Side-chain changes in a nanobody against an antibiotic biosynthesis monooxygenase

The starting design was a 116-residue nanobody that sat mainly through CDR1 and CDR2 on an antibiotic biosynthesis monooxygenase from Gammaproteobacteria. The structures were computer models, and all binding effects were predicted from them rather than measured.

Target: MLTIMATLKVKPEYLSEYLLLAKELTRETFGKRKGCLAYSFLQQRDNPTQFVLYEQWDSQDTLNHHIQWLIEKLGPAKPDGFLPQKLMDMYQDGHVNYYRVME

Starting nanobody: QVQLVESGGGLVQPRGSLRLSCAASGFTFIILSMSWYRQAPGKEREMVSTIKIFFGKTNYSDSVKGRFTISRDNAKNTVYLHMNSLKPEDTAVYYCNAKAGDGNPWGQGTQVTVSS

Co-folded model of the target and the binder:
């Protein structure tokens, strides 16, 4: 099981488009994509361009399939990255980590 | 799981240059960052440099800033540490580390020796 949290700062000029995209991705991913155990965009209440994306996937394989689906949906990734360039262009900054669920 | 193999270590003269390589295998894993650490005899392992997948951000310890450069070649799934202006204080075993989905693997290390 993979637990991922990404801290993401959206460029102000992309905020409206990002909000629509985040809603669409949530609707099409949580409860729909194979192996998705959690998928939530969280907007900081006091800083509207600051987000957290919380994801859980049952395996690396299901996460990899999801990334391929994102590429099909949003266009190609940069040669040095794994996420669609269209999505990466909306971010001013970001940080992502794997997490262990504490029992 | 991701496996890491370092190479490129050796004996070099002061003010010389050396390039370390860290080859990653296990293409089914997303590697969020790759880092170089080093450990001199009798000292703790210390961070040298990190390159992150997100925006290709790099970070360097103060002791190597301006002398060392980390880079990534995605076609070869390899990370490099370009070391310039080497000093005897840079003598250490250099280790590669990755943040991957299946854990944080380490390579076995490669020895760098800068003659005094």
């Amino acid at each position: 099981m993979l637990t991922i949290m990404a801290t993401l700062k959206v460029k102000p000029e992309y905020l409206s488009e990002y909000l629509l995209l985040a809603k669409e991705l949530t609707r099409e991913t949580f409860g729909k994509r194979k192996g998705c155990l959690a998928y939530s965009f969280l907007q900081q209440r006091d800083n509207p361009t600051q987000f957290v994306l919380y994801e859980q996937w049952d395996s690396q394989d299901t996460l990899n399939h999801h990334i391929q689906w994102l590429i099909e949906k949003l266009g190609p990734a940069k040669p040095d990255g794994f996420l669609p360039q269209k999505l990466m262009d909306m971010y001013q900054d970001g940080h992502v980590n794997y997490y262990r669920v504490m029992e | 799981q991701v496996q890491l193999v370092e190479s490129g270590g050796g004996l070099v003269q002061p003010r010389g240059s050396l390039r370390l390589s860290c080859a990653a295998s296990g293409f089914t894993f997303i590697i969020l960052s790759m880092s170089w650490y080093r450990q001199a005899p009798g000292k703790e392992r210390e961070m040298v440099s990190t390159i992150k997948i997100f925006f290709g951000k790099t970070n360097y310890s103060d002791s190597v800033k301006g002398r060392f450069t980390i880079s990534r070649d995605n076609a070869k799934n390899t990370v490099y540490l370009h070391m310039n202006s080497l000093k005897p204080e840079d003598t250490a075993v250099y280790y590669c580390n990755a943040k991957a989905g299946d854990g944080n693997p380490w390579g076995q290390g490669t020895q760098v020796t800068v003659s005094s």

Numbering runs sequentially along each chain, without an antibody scheme. CDR1 lay across the target's helix around Gln60 to Ile67 and its strand at Val96 to Tyr98. CDR2 covered the target's Phe82 and a largely hydrophobic patch around Met88, with binder Lys57 forming a salt bridge to target Asp93. Below, changed residues are the binder's, the residues they touch are the target's, and "the parent" is the best design so far.

The first variant was Phe29Tyr + Ile30Asp + Gly101Ala. Phe29 had rested on Gln60, Ile30 on Leu63, Ile67 and Phe82, and Gly101 had grazed Leu2, Gln60 and Tyr98. It was predicted to bind far less avidly than the parent. No reliable binding mode emerged, perhaps because Asp30 put a charge among hydrophobic groups.

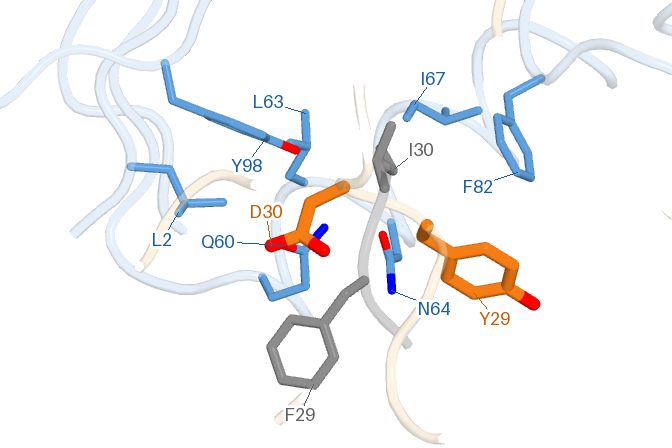
Phe29Tyr and Ile30Asp laid onto the parent's pose near Gln60, Leu63 and Ile67, with old side chains gray, new ones orange and target residues blue. Each close-up shows one of several predicted models, with close polar atoms joined by dashes; only those that persist from model to model count as bonds in the text.

Ile30Ser + Ile53Leu + Phe54Tyr came next. Ile30 had sat against Leu63, Ile67 and Phe82, Ile53 against Phe82, and Phe54 against Leu8, Leu83, Met88, Gly94 and Val96. With these changes the target was expected to find the binder a tighter partner, and this became the parent. Ser30 hydrogen bonded to Gln60 and preserved a backbone bond to Tyr98, Leu53 stayed on Phe82, and Tyr54 met Phe82, Leu83 and Val96. Binder Phe29 now reached Ile67 and Phe82, while binder Phe55 picked up Leu8 and Gly94. The rings may have settled into better places, though no single change could be credited.

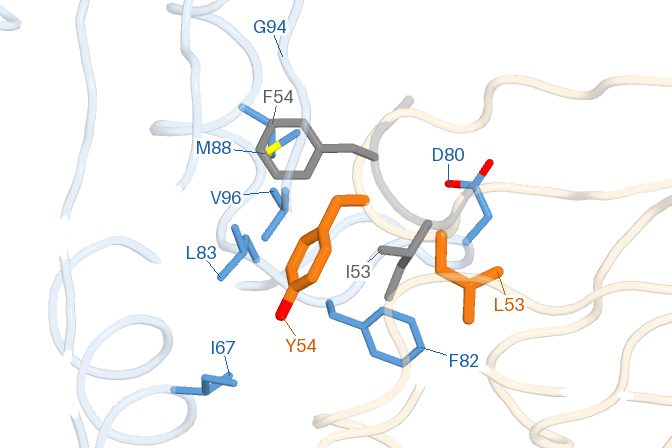
Phe54Tyr and Ile53Leu beside Phe82, Leu83 and Val96.

Phe29Tyr + Ser30Trp + Asp102Val altered Phe29's packing on Asn64, Ile67 and Phe82, and the contacts of Ser30 and Asp102 with Gln60. The modelled complex appeared much less stable. Trp30 spread over Leu2, Gln60, Leu63 and Tyr98, but the hydrogen bond to Gln60 vanished, Val102 hardly reached it, and Tyr29 retained only Phe82. The bulky indole may have displaced its neighbor from the helix.

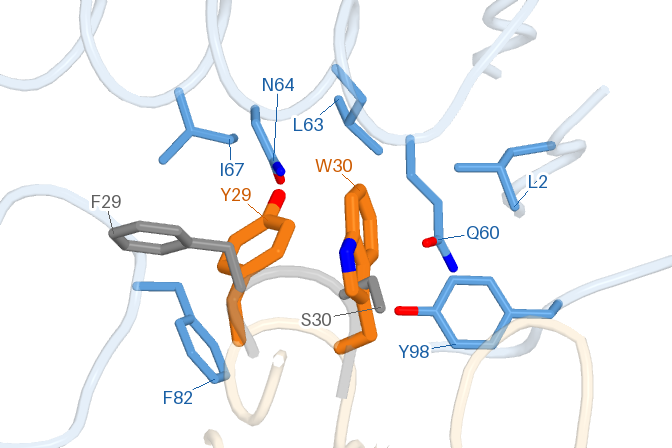
Ser30Trp and Phe29Tyr near Gln60, Leu63, Phe82 and Tyr98.

In Thr28Val + Phe29His + Leu32Ser, Thr28 had brushed Phe82, Phe29 had covered Asn64, Ile67 and Phe82, and Leu32 had lain along Val96, Asn97 and Tyr98. The changes made a far poorer predicted binder. His29 lost Ile67 and Ser32 kept only Val96, suggesting that smaller, polar side chains left hydrophobic surface uncovered.

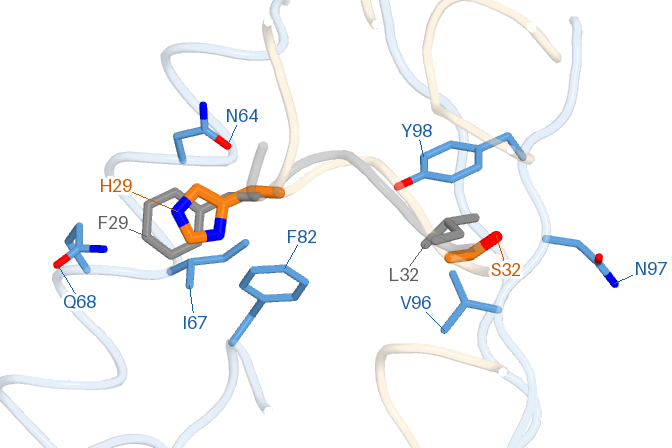
Phe29His and Leu32Ser with Ile67, Phe82, Val96 and Tyr98.

Phe27Trp + Phe55Arg + Ala100Gly replaced Phe27 on Gln60, Phe55 among Leu8, Met88, Tyr91, Asp93 and Gly94, and Ala100 at the edge of Tyr98. The combination appeared strongly detrimental to predicted binding. The model found no convincing pose. Despite the nearby Asp93, arginine probably suited this mostly nonpolar patch poorly.

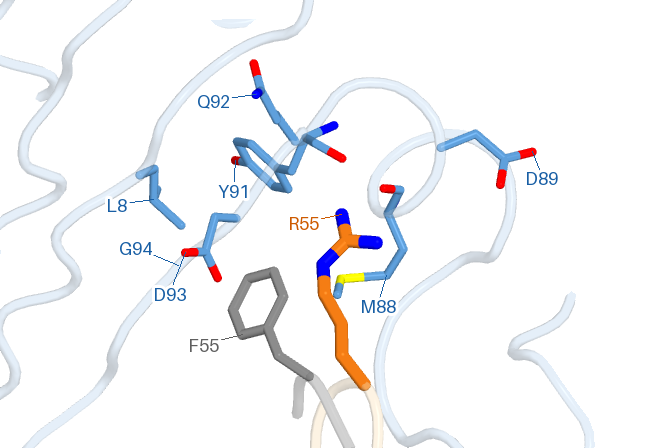
Phe55Arg overlaid on the parent's pose near Met88, Tyr91 and Asp93.

Lys57Ala + Gly101Asn + Asp102Ser involved the salt bridge to Asp93, Gly101's faint contacts and Asp102's contact with Gln60. This variant was computed to bind far less avidly. Its placement was uncertain, but alanine cannot form the salt bridge, which offered one possible explanation.

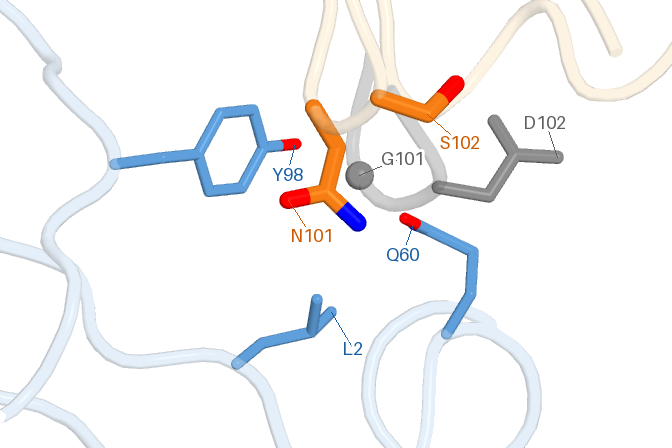
Gly101Asn and Asp102Ser near Leu2, Gln60 and Tyr98.

Lys52Arg + Leu53Phe + Phe55Leu stayed within CDR2, where Lys52 had skimmed His95, Leu53 had touched Phe82 and Phe55 had filled the Met88 patch. The target was predicted to find it a much looser partner. No pose was dependable. Leucine, although hydrophobic, may have lacked the ring's reach and flat face.

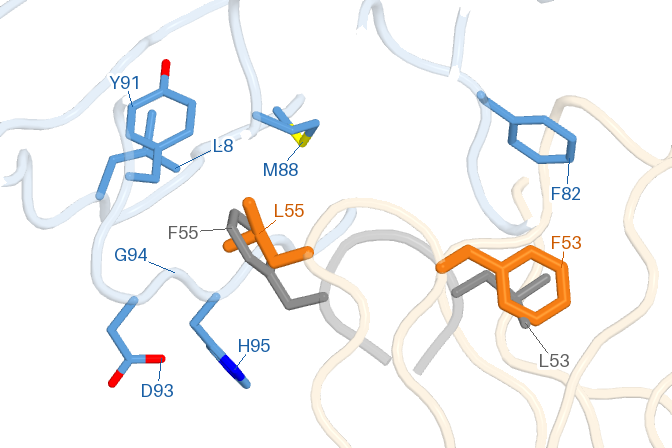
Phe55Leu and Leu53Phe with Phe82, Met88 and Tyr91.

Leu32Gln + Tyr54Asp + Phe55Met took Leu32 from the Val96 strand, Tyr54 from Phe82, Leu83 and Val96, and Phe55 from its patch. The computed complex appeared far less stable. It had no well-defined arrangement, plausibly because amide and carboxylate groups replaced packing on both sides of Val96.

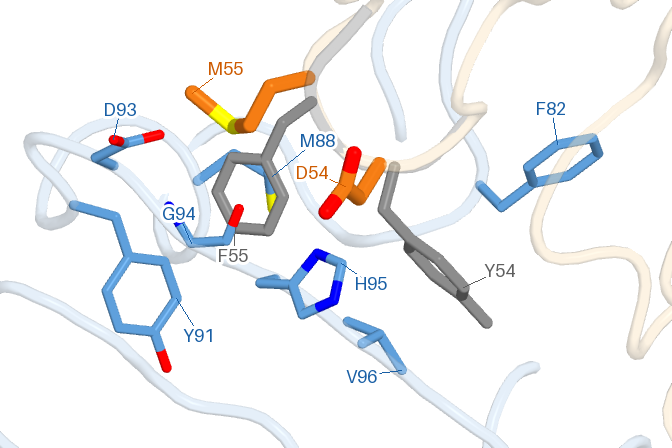
Phe55Met and Tyr54Asp placed on the parent's pose near Phe82, Met88 and Val96.

Phe55Leu + Lys99Thr + Gly101Ala changed the ring on the Met88 patch and two CDR3 residues that had only grazed the target around Tyr98. Relative to the parent, this made a much poorer predicted binder. Again the model could not place it. Since the CDR3 contacts were marginal, suspicion fell on the lost ring.

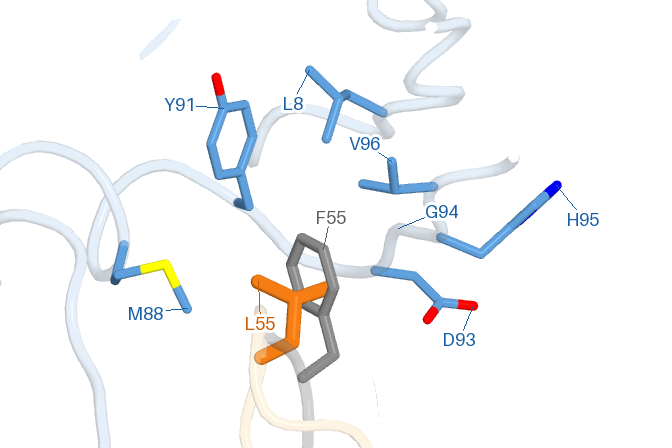
Phe55Leu beside Leu8, Met88 and Tyr91.

In Ile31Ala + Tyr54Thr + Gly101His, Ile31 and Gly101 had been peripheral, near Tyr98, while Tyr54 had spanned Phe82, Leu83 and Val96. The set appeared detrimental to binding in the model. His101 gained packing on Leu2 and Tyr98, but Thr54 reached only Val96, Ala31 had no lasting contact, and binder Phe27 left Gln60. Threonine was probably too short to bridge loop and strand.

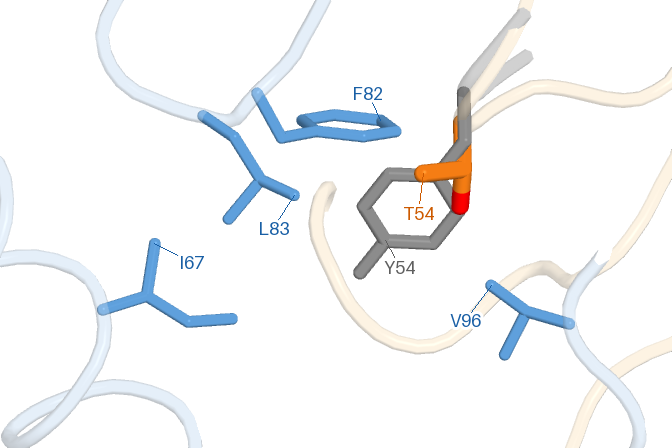
Tyr54Thr near Phe82, Leu83 and Val96.

Thr28Gly + Leu53Val + Gly101Met changed Thr28's light and Leu53's firmer contact with Phe82, plus the glycine near Leu2 and Tyr98. The variant was predicted to bind less avidly. Val53 still met Phe82 and Met101 packed against Leu2 and Tyr98, so the contacts did not explain the decline.

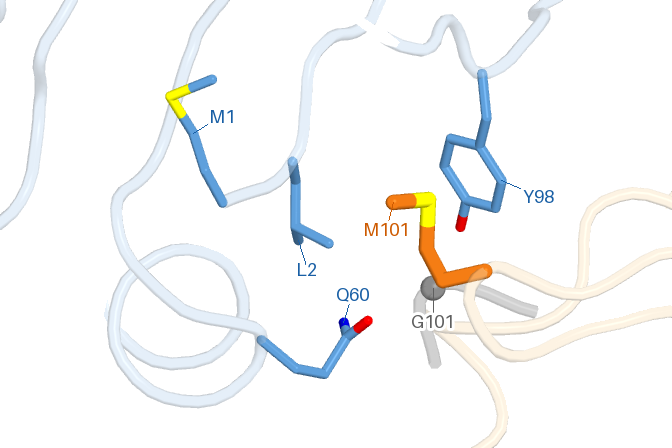
Gly101Met near Leu2, Gln60 and Tyr98.

Phe27Ile + Phe55Leu + Gly101Asp replaced the rings on Gln60 and the Met88 patch, along with that same glycine. The target was expected to find this a far looser partner. No credible pose resulted, as with the earlier Leu55 variants, though aspartate beside Leu2 may also have hurt.

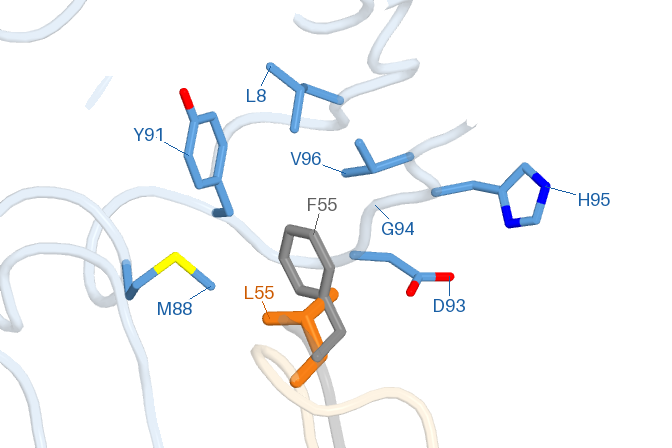
Phe55Leu superposed on the parent's pose near Leu8, Met88 and Tyr91.

Ser30Ala + Leu53Tyr + Phe55Leu changed the hydroxyl bonded to Gln60, the leucine on Phe82 and the ring on Met88. The predicted complex appeared much less stable. Its geometry was unresolved. Leu55 had now fared badly with varied companions, strengthening the case for phenylalanine there.

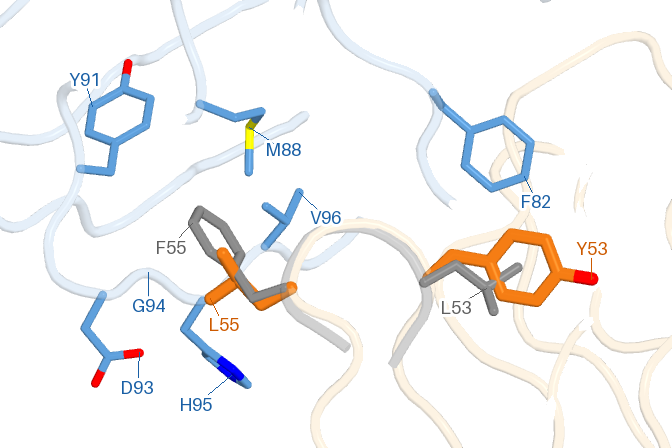
Phe55Leu and Leu53Tyr laid onto the parent's pose near Phe82, Met88 and Tyr91.

In Phe27Trp + Tyr54His + Ala100Val, Phe27 had touched Gln60, Tyr54 had touched Phe82, Leu83 and Val96, and Ala100 had brushed Tyr98. These changes made a poorer predicted binder. His54 lost Phe82, Trp27 moved onto it, and Val100 made no persistent contact. Binder Arg72 also approached target Lys78, so charge repulsion may have compounded the thinner packing at 54.

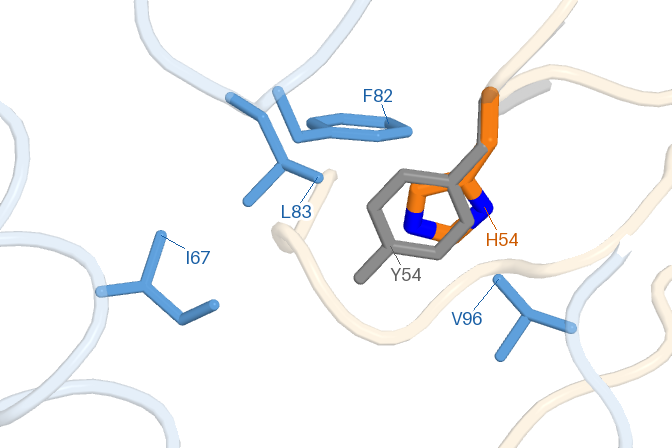
Tyr54His with Phe82, Leu83 and Val96.

Phe27Trp + Leu53Phe + Asp102Glu enlarged the residues at 27 and 102, both on Gln60, and at 53, on Phe82. Together they appeared inconsequential for predicted binding, and the parent was retained. Each kept its partner, suggesting room for larger, similar side chains. Trp27 and Phe53 were thus unlikely to explain the earlier losses by themselves.

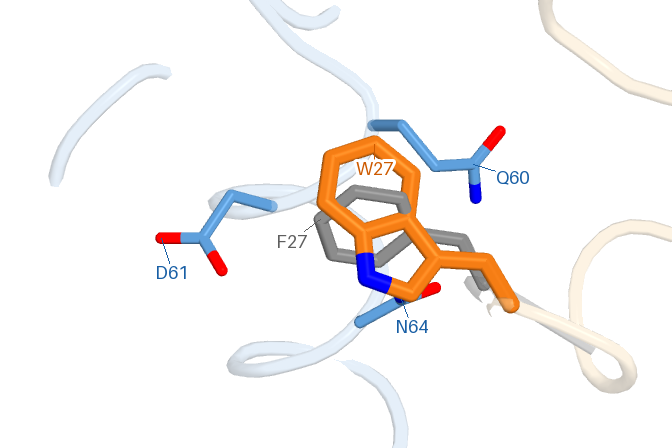
Phe27Trp beside Gln60, Asp61 and Asn64.

Phe29Gln + Phe55Gln + Gly101Phe exchanged the rings on Ile67 and Met88 and the glycine near Tyr98. The variant was predicted to bind far less avidly. It lacked a trustworthy pose, and a new ring in CDR3 presumably could not offset polar amides at both hydrophobic sites.

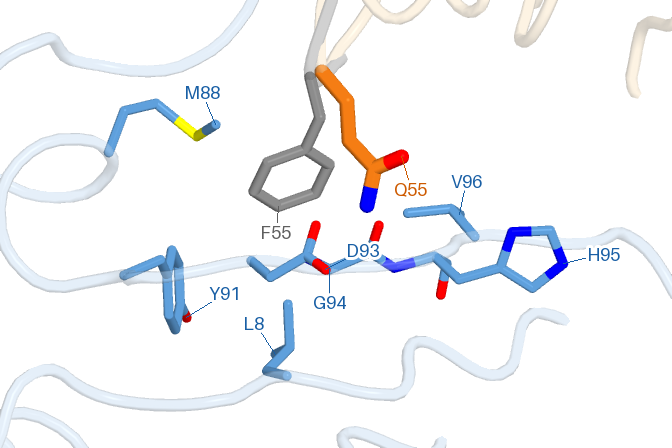
Phe55Gln overlaid on the parent's pose near Leu8, Met88 and Tyr91.

In Phe29Tyr + Met34Ile + Gly101Pro, Phe29 had lain on Asn64, Ile67 and Phe82, Met34 had made no regular contact, and Gly101 had skimmed Leu2, Gln60 and Tyr98. The target was predicted to find this a tighter partner, and it became the parent. Tyr29 extended to Gln68 and Ile71, the backbone at binder positions 28 and 29 hydrogen bonded to Asn64, and Pro101 packed where glycine had only brushed. Ile34 stayed off the interface. Proline may also have stiffened CDR3. Tyr29 had appeared in poorer variants alongside Asp30 or Trp30, so any benefit probably depended on its neighbors.

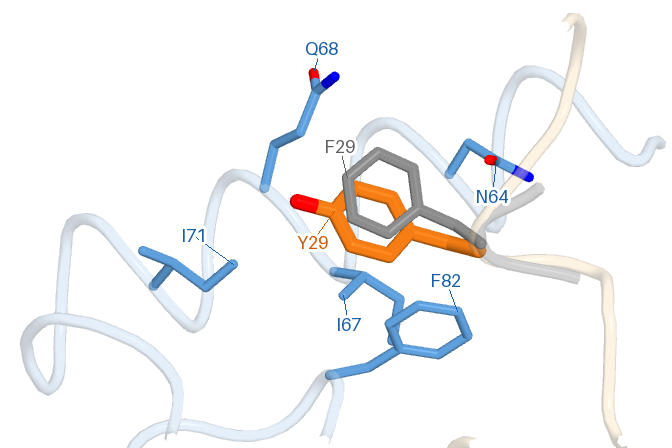
Phe29Tyr with Asn64, Ile67, Gln68, Ile71 and Phe82.

Phe27Ile + Gly56Leu + Pro101Asp altered Phe27, now on Gln60, Asp61 and Asn64, Gly56 at the fringe of Asp80, and Pro101 on Leu2, Gln60 and Tyr98. The modelled complex appeared far less stable. No pose was convincing. Lost ring packing, a charge beside Leu2 or strain in the CDR2 turn could each have contributed.

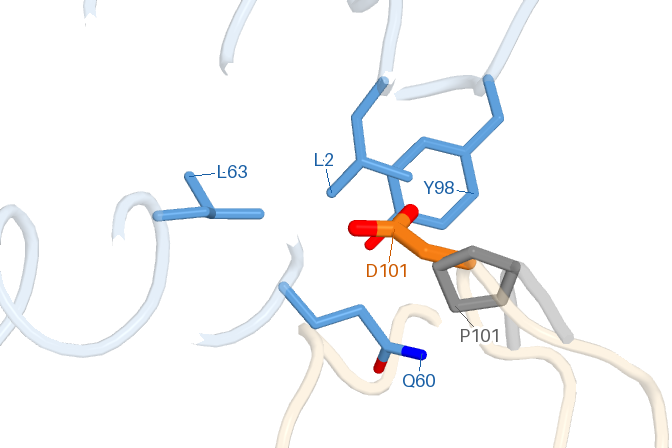
Pro101Asp placed on the parent's pose near Leu2, Gln60 and Tyr98.

Tyr29Gln + Ile31Leu + Leu53Ile changed Tyr29's broad contact from Asn64 to Ile71, Ile31's slight touch on Phe82 and Tyr98, and Leu53's packing and backbone bond with Phe82. This made a much poorer predicted binder. Gln29 kept only Phe82, Leu31 had no steady partner, and the backbone bonds from 28, 29 and 53 disappeared. Without the ring, CDR1 probably lost its seat on the helix.

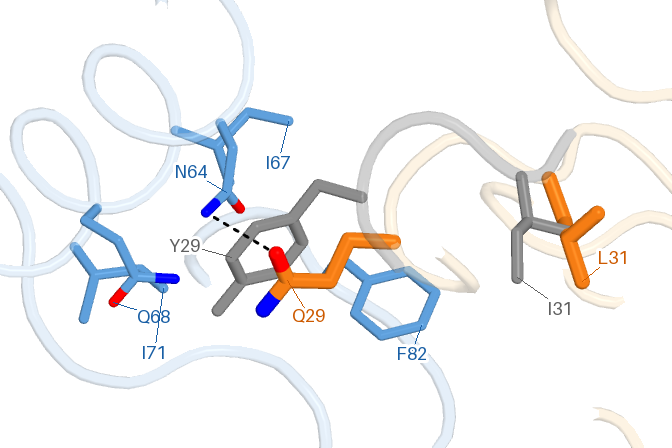
Tyr29Gln and Ile31Leu near Asn64, Ile67, Ile71 and Phe82.

The best design therefore carried Phe29Tyr + Ile30Ser + Met34Ile + Ile53Leu + Phe54Tyr + Gly101Pro. It was predicted to bind far better than the start, with moderate confidence in the modelled interface.

Final nanobody: QVQLVESGGGLVQPRGSLRLSCAASGFTYSILSISWYRQAPGKEREMVSTIKLYFGKTNYSDSVKGRFTISRDNAKNTVYLHMNSLKPEDTAVYYCNAKAPDGNPWGQGTQVTVSS

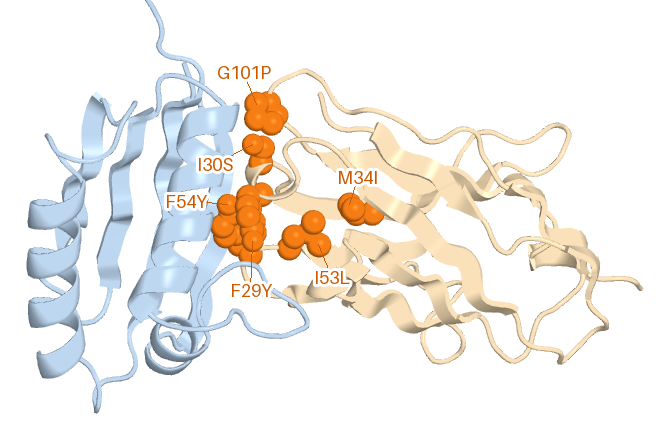
The whole final complex, with the target pale blue, the binder pale orange and side chains differing from the start as orange spheres.

Since changes always came in groups, individual preferences remain inferences. The predictions favored aromatic rings at the center: Tyr29 along the target's Asn64 to Ile71 helix, Tyr54 across Phe82, Leu83 and Val96, and above all Phe55 on Leu8, Met88 and Tyr91. Around them, they favored a small hydroxyl at binder position 30 for Gln60 and Asn64, leucine at 32 on the strand, a hydrophobe at 53 on Phe82, lysine at 57 for Asp93, and proline at 101 against Leu2 and Tyr98. Binder positions 27, 53 and 102 seemed to tolerate larger relatives. The predictions argued against replacing Phe55 even with another hydrophobe, putting smaller polar groups at 29, 32 or 54, crowding position 30, or placing aspartate at 30, 54 or 101.